# Side-chain swaps in a minibinder against an HNHc domain protein

The target was an HNHc domain containing protein: MLKESLEQFTAPVYGKTKRTPETYKTVATRCKNQLVEFINEYQSVKNDQQLLREIRNDIDEKIRRYHEYCIKQRDNMAAHYYEQGADEDTDFEHLIPLGRIRDLLLDGSITIEQALNAPTVTLSRAKHAMLKDTGWSSKTPNMWLPFERYTNVFDAKYQTHDGTTVDPATWTLEKHYEYFKHLNI

The starting design was a 65-residue minibinder with three helices: MSKAEEFEELRALATPEELREAARRYEAGILEAIRRGGFTSSEPPFERFLAELKRRIAERARARQ

The two are predicted to dock like this:
Amino acid sequence: MLKESLEQFTAPVYGKTKRTPETYKTVATRCKNQLVEFINEYQSVKNDQQLLREIRNDIDEKIRRYHEYCIKQRDNMAAHYYEQGADEDTDFEHLIPLGRIRDLLLDGSITIEQALNAPTVTLSRAKHAMLKDTGWSSKTPNMWLPFERYTNVFDAKYQTHDGTTVDPATWTLEKHYEYFKHLNI
Amino acid sequence: MSKAEEFEELRALATPEELREAARRYEAGILEAIRRGGFTSSEPPFERFLAELKRRIAERARARQ
Repeated sequence: MLKESLEQFTAPVYGKTKRTPETYKTVATRCKNQLVEFINEYQSVKNDQQLLREIRNDIDEKIRRYHEYCIKQRDNMAAHYYEQGADEDTDFEHLIPLGRIRDLLLDGSITIEQALNAPTVTLSRAKHAMLKDTGWSSKTPNMWLPFERYTNVFDAKYQTHDGTTVDPATWTLEKHYEYFKHLNI
Repeated sequence: MSKAEEFEELRALATPEELREAARRYEAGILEAIRRGGFTSSEPPFERFLAELKRRIAERARARQ
């Protein structure tokens, strides 16, 4: 089968968690429950900007911790995508900055499951440094085309972990979630 | 003005080809530093990248005249 052949080519980029299914499910369930509580609290706060900021930070931390416990503990950093031609000197990157994913979650544009399955890429360390130096590590001028922001700093080619070529001009956030809906918890 | 703000000004003036070529050289500089096992204090790749963009933009402007 073509998909099985492509999975062999991309296995190092996206791997299965080393944690047991029970532990992984428990961490995911706890993350979802805590996020619901934080979202409800955020929506109940009226005029306390410090508390609102703290709740936003709590949401960010919970999403990031989910990725850390389920992704970054693997031999290869598991990600939905990888930069073609990237070698062993790679970094894990969110295609949409985490703060923007949080904002989408808080305004109801995405679900908790979608926040936990937000698009990620394995990117060369050099390109990641270029994003940081130029200030583009935190900018998302067009969230509906997550790969487009990188074109403001460098030219690169991407593929899904299982080998499908990504066209930054047409690979939408909606396409991302449809393509990877089997990874939802 | 920060270096990141300077980049935004230069990016707005550069053609896609100028940006792509300067970025390729910038990336090569970072990769070379990584291969050497660390950073030398005399090699600020981002500042060289900005200077390269300025140089290319200026050369194009002169050639157009």

The site on the target took in a helical stretch (R125, A126, K127, A129, M130, D133 and T134), flanked by S124 in a strand and G135 and W136 in a loop. It also included helical N152 and V153 and the loop residues D89 and D155. Every structure and binding outcome here was computed, and nothing was measured.

Each step made one or more swaps in the running best. At first that was the starting design, which could not be placed on the target with confidence.

## Binder helices 1 and 2

Step 1 was R11→K in helix 1, where the arginine had no reliable contacts to describe. Predicted stability was essentially unchanged, so R11 stayed. Trading one long, positive side chain for another left the binder's placement uncertain.

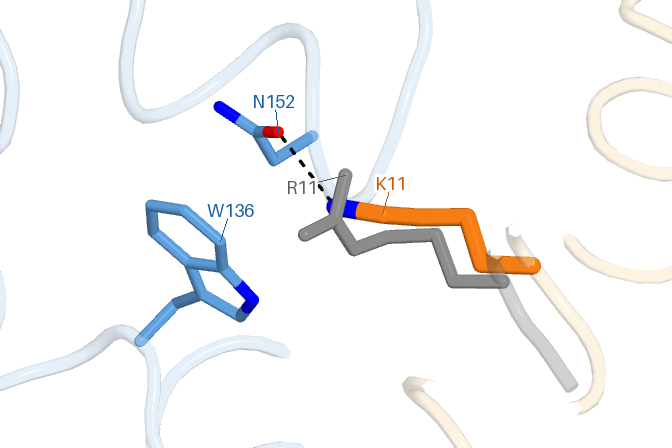
R11→K near target W136 and N152, with the old side chain in gray, the new one in orange and target residues in blue. The close-ups each come from a single predicted structure, whose polar contacts are dashed; some don't hold up in repeat predictions, and the text doesn't count them.

Step 2 made A23→L in helix 2, again with no known partner for the old residue. The swap was predicted to stabilize the complex and joined the running best. The binder now had a defined position, with L23 against target M130. Leucine probably reached a nonpolar surface that alanine was too short to cover.

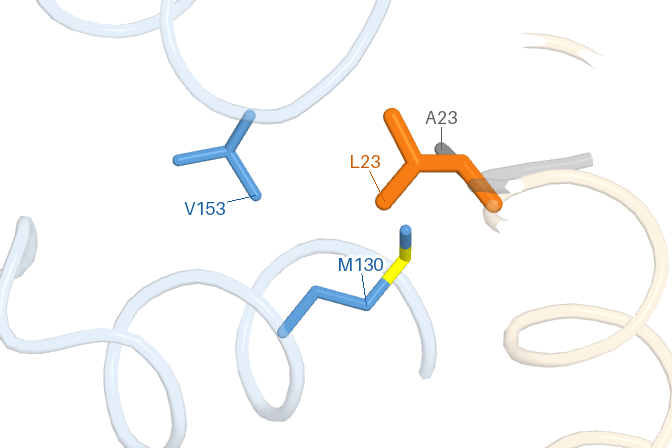
A23→L beside target M130 and V153.

In step 3, I30→H replaced an isoleucine that rested on target A126 and A129. A large destabilization was predicted, and I30 was retained. The variant no longer had a dependable placement. Alanine side chains offer no hydrogen-bond partners, so the patch was probably a poor home for a polar ring.

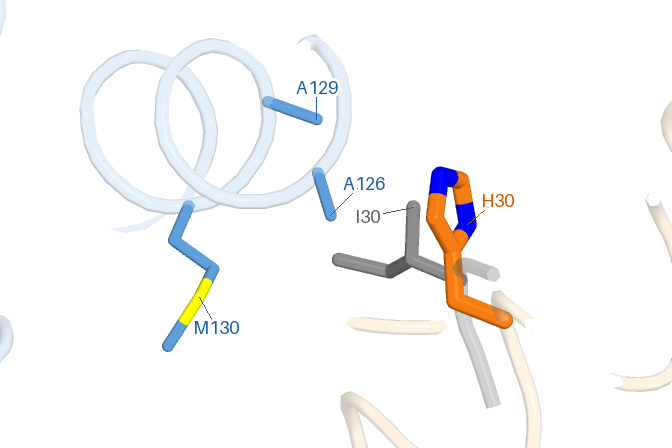
I30→H laid onto the earlier design's pose, with target A126, A129 and M130.

## Helices 1 and 3, around target D133 to W136

Step 4 combined E8→A + I57→L. Binder E8 lay against target W136, hydrogen-bonded to it and formed a salt bridge with target K139, while I57 in helix 3 had no lasting contact with the target. Together the swaps were predicted to stabilize the complex, and both were carried forward.

Neither new residue touched the target consistently, but hydrogen bonds appeared from binder R11 to the backbone of target N152 and from binder S42 to target D133. Releasing E8 may have let the binder settle differently, although neither swap was tried alone and neither can take the credit.

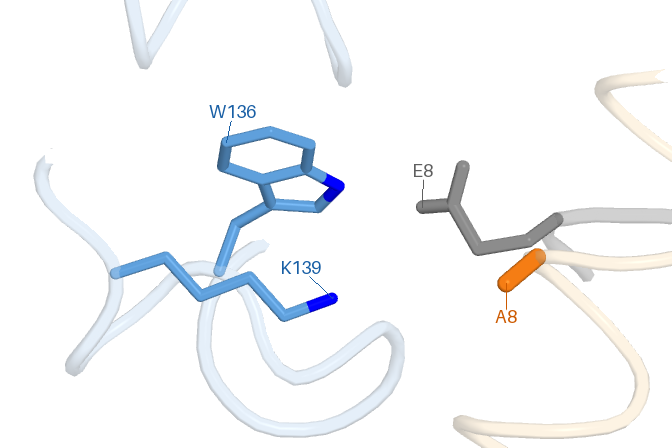
E8→A with target W136 and K139.

Step 5 tried A4→P near the start of helix 1, where alanine touched target T134. This was predicted to destabilize the complex strongly and was dropped. P4 touched target T134 and G135, and binder L23 and I30 picked up contacts with target M130 and A129, respectively. However, the hydrogen bond from binder S42 to target D133 disappeared. Proline's rigid backbone may have shifted the fit of this particular design.

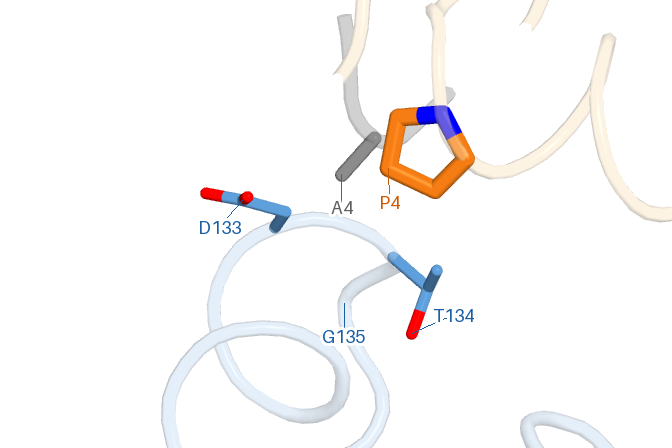
A4→P near target D133, T134 and G135.

Step 6 was P45→F in helix 3, at a proline with no persistent target contact. The prediction was a large stabilization, making this the running best. F45 had no persistent target contact either, so the contacts do not explain the gain. One possibility is that replacing proline improved helix 3 or the binder's own core.

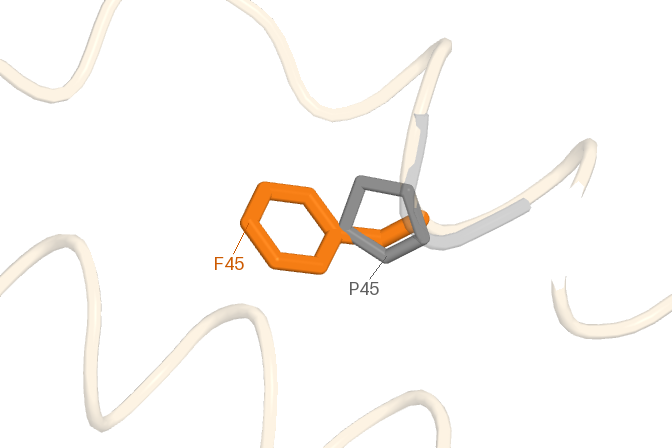
P45→F, with no target residue close enough to be drawn.

Step 7, F7→V, changed a helix 1 ring that lay against target T134. It was predicted to destabilize the complex greatly, and F7 remained. Valine still touched T134, and binder A4 gained contact with target G135. A small, β-branched side chain probably filled the space less well than phenylalanine, and valine is also less suited to a helix.

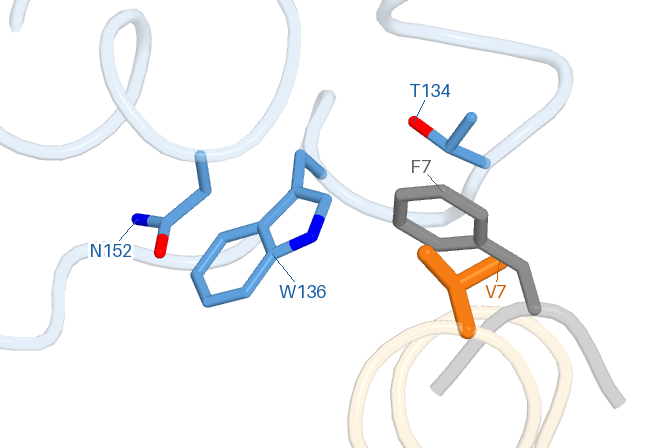
F7→V with target T134, W136 and N152.

Step 8 repeated A4→P, now in the design carrying F45, with the alanine still against target T134. This time predicted stability hardly moved, and A4 stayed. Proline again touched target T134 and G135, but binder S42 kept its hydrogen bond. The cost of proline thus seemed to depend on the rest of the binder, with the F45 design better able to absorb it.

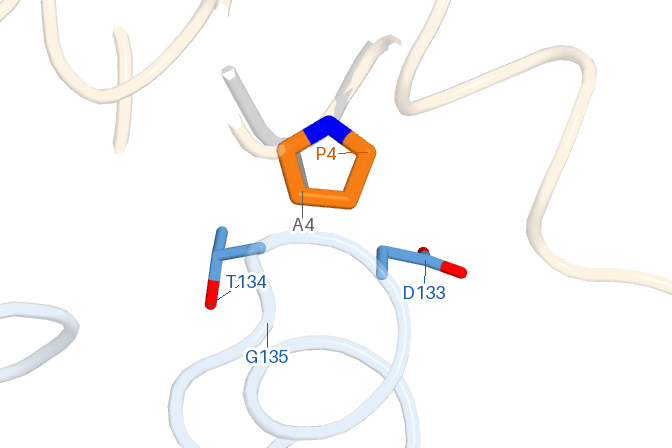
A4→P alongside target D133, T134 and G135.

In step 9, S42→L replaced the helix 3 serine that hydrogen-bonded to target D133. The complex was predicted to be much less stable, so the swap was discarded. Leucine leaned on target A129 instead, while binder Y26 lost its packing against target D133 and binder F39 came away from target R125. A small hydroxyl probably suited the aspartate in a way that added nonpolar bulk could not replace.

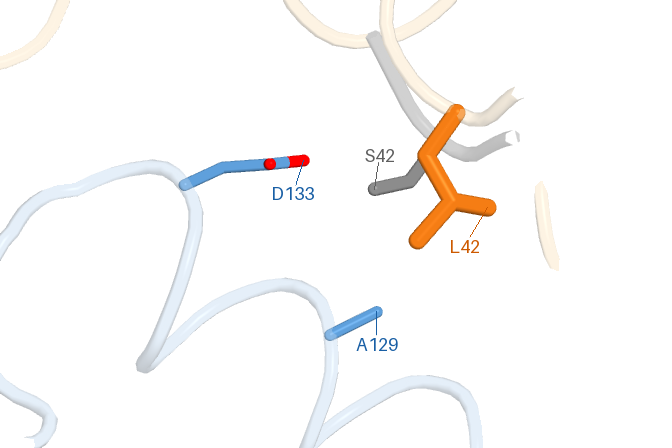
S42→L beside target A129 and D133.

Step 10 made F46→Y, adding a hydroxyl to a ring that sat against target D133 and T134. The swap was predicted to destabilize the complex and was not kept. Tyrosine preserved both contacts and added a hydrogen bond to the backbone of D133. That bond may not have repaid the cost of taking the hydroxyl out of water.

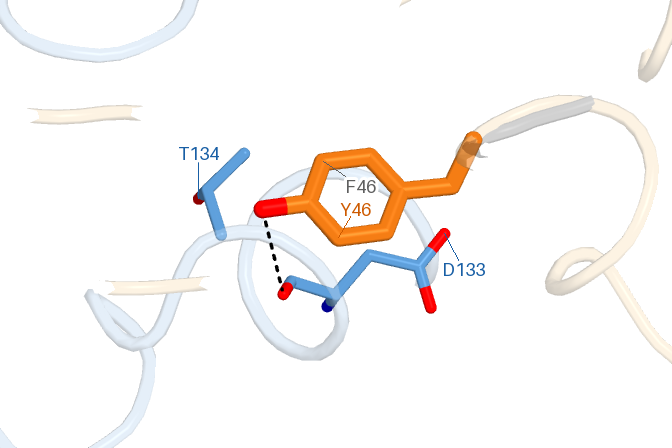
F46→Y with target D133 and T134.

## Helix 2, along the target helix

Step 11 was L31→V, at a leucine touching target A126. It was predicted to leave stability about where it was, and L31 stayed. The shorter valine only grazed A126, suggesting that this contact contributed little.

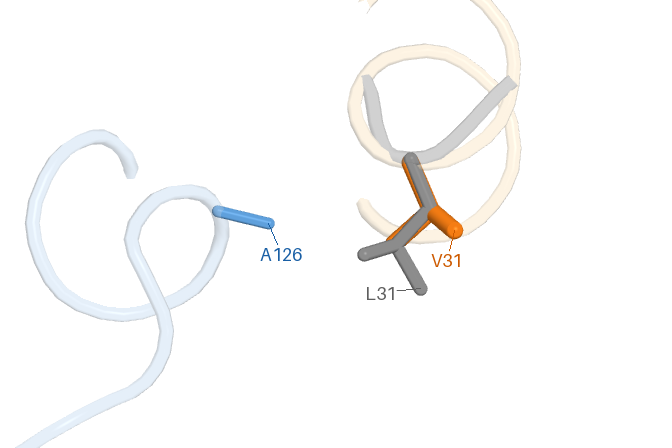
L31→V next to target A126.

Step 12, I34→G, removed a side chain that lay against target R125. A large destabilization was predicted, so I34 was kept. Glycine merely brushed target D89, and contacts shifted far from the swap. Binder R11 traded a hydrogen bond to target N152 for one to the T151 backbone, binder L23 moved from target V153 to F154, and binder Y26 moved its packing from target D133 to A126. Losing the cover over arginine's nonpolar stem, along with glycine's flexibility, probably let the binder slip.

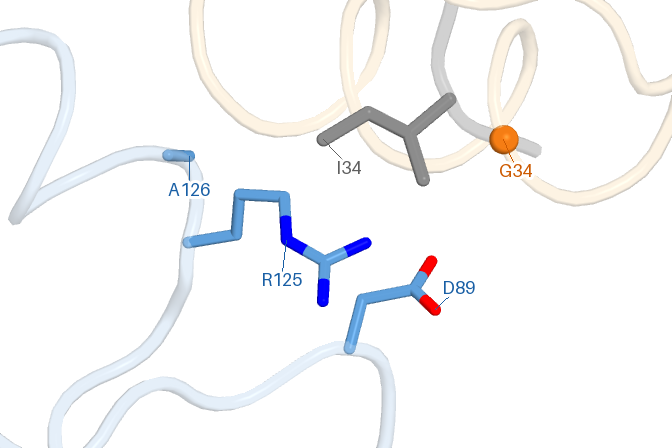
I34→G with target D89, R125 and A126.

Step 13 tried E27→I. The glutamate lay against target K127 and M130 and formed a salt bridge with K127. This swap was predicted to destabilize the complex severely and was set aside. Isoleucine touched target A126 and K127 but could not pair with the lysine's charge. Binder Y26, F46 and F49 gained interactions with target M130, while binder R11 lost a hydrogen bond to target N152, and binder L23 and Y26 lost packing against target V153 and D133. The salt bridge may have helped hold the helices in register.

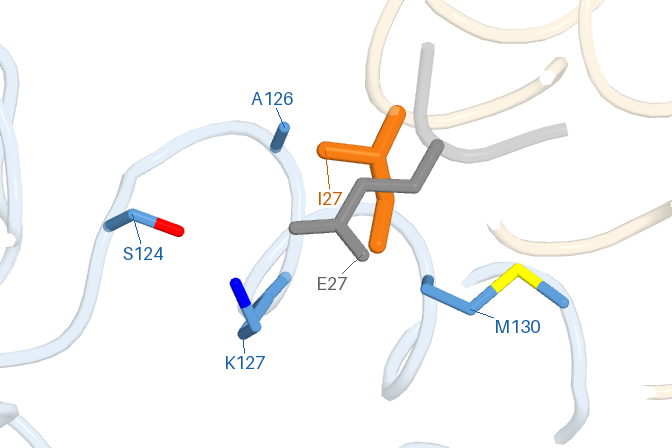
E27→I among target S124, A126, K127 and M130.

In step 14, Y26→I replaced a tyrosine that rested on target M130 and D133 and hydrogen-bonded to D133. Predicted stability fell sharply, and Y26 stayed. The variant could not be positioned reliably, so its contacts were unknown. Isoleucine has neither the broad ring nor the hydroxyl that probably matched this partly nonpolar, partly charged surface.

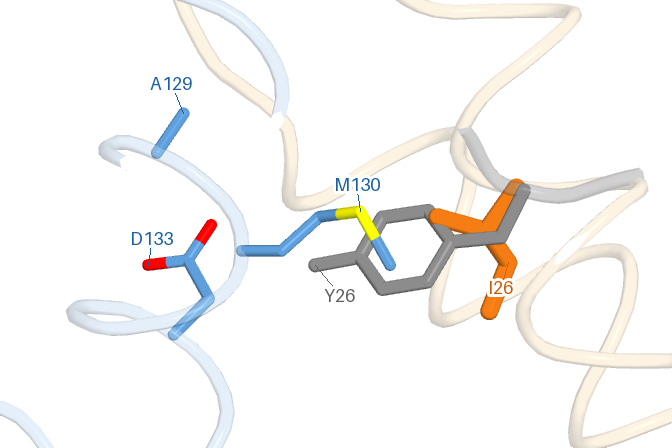
Y26→I near target A129, M130 and D133.

## Across the site, from target N152 to A126

Step 15 paired R11→L + F46→Y. Binder R11 lay against target N152 and hydrogen-bonded to its side chain and backbone, while binder F46 touched target D133 and T134. The pair was predicted to destabilize the complex greatly, and neither swap was adopted. No trustworthy placement emerged. Since F46→Y alone had cost less, losing arginine's hydrogen bonds probably added to the damage, though R11→L was never tried by itself.

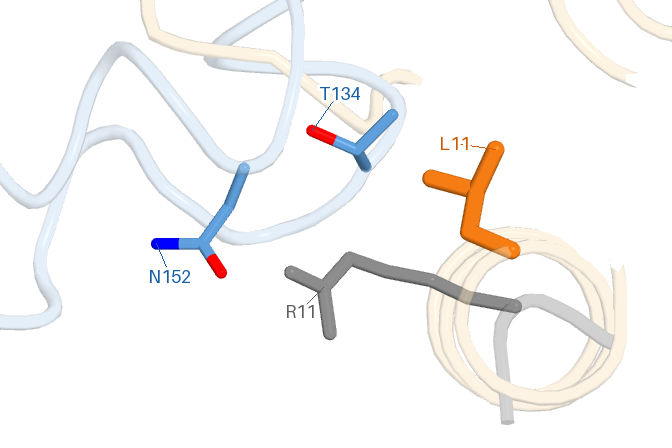
R11→L laid onto the earlier design's pose, with target T134 and N152.

Step 16 was I30→L, where the isoleucine now touched target A126. The swap was predicted to be roughly neutral, leaving the running best unchanged. Leucine contacted target A126 and M130, and binder I34 also reached A126. Set beside the histidine result, this suggested that aliphatic character mattered more here than exact shape.

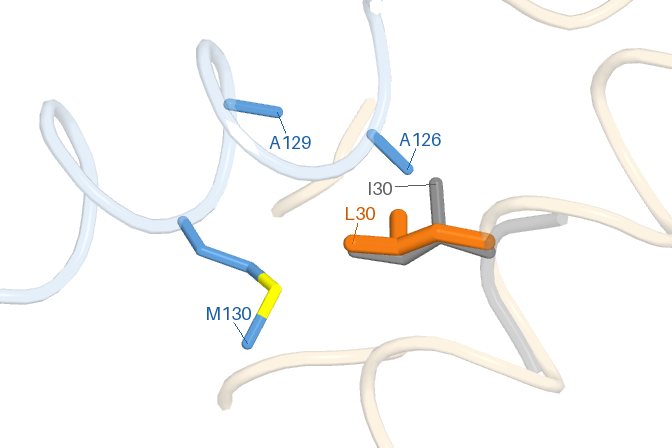
I30→L with target A126, A129 and M130.

## The whole interface

The best design overall was the one from step 6, carrying E8→A + A23→L + P45→F + I57→L: MSKAEEFAELRALATPEELREALRRYEAGILEAIRRGGFTSSEPFFERFLAELKRRLAERARARQ

Its complex was predicted to be far more stable than that of the starting design, and its interface was modelled with confidence.

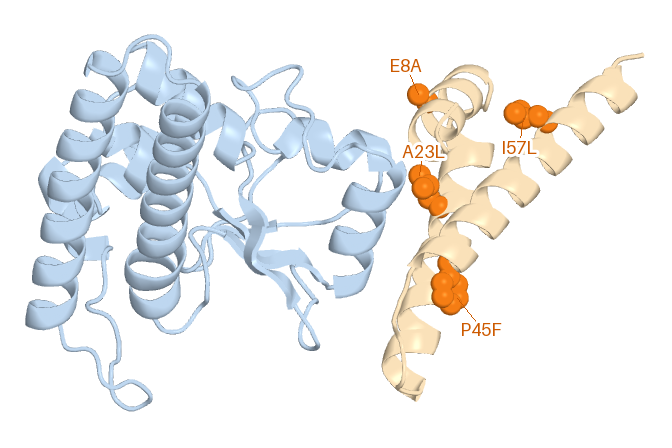
The final complex, with the target in pale blue, the binder in pale orange and side chains that differ from the start as orange spheres.

On binder helix 2, the predictions favored aliphatic side chains: L23 against target M130 and V153, isoleucine or leucine at position 30 against target A126, and I34 against target R125. Between them they favored Y26, with a ring for target M130 and a hydroxyl for target D133, and the negative charge of E27 opposite target K127. Binder position 31 tolerated a smaller residue.

On the other helices, they favored phenylalanines at binder positions 7 and 46 around target T134, the small donor S42 beside target D133, and R11 hydrogen-bonding to target N152. Binder R20 formed a salt bridge with target D155 and binder F39 touched target R125, but neither was varied. Away from direct contact, phenylalanine was much preferred to proline at binder position 45.

The predictions argued against shrinking binder F7 or I34, putting histidine at 30 or tyrosine at 46, and replacing Y26, E27, S42 or probably R11 with an aliphatic residue. Proline at position 4 was at best neutral. New contacts alone were a poor guide, since several swaps gained them while giving up the hydrogen bonds or charge pairing that this site appeared to prefer.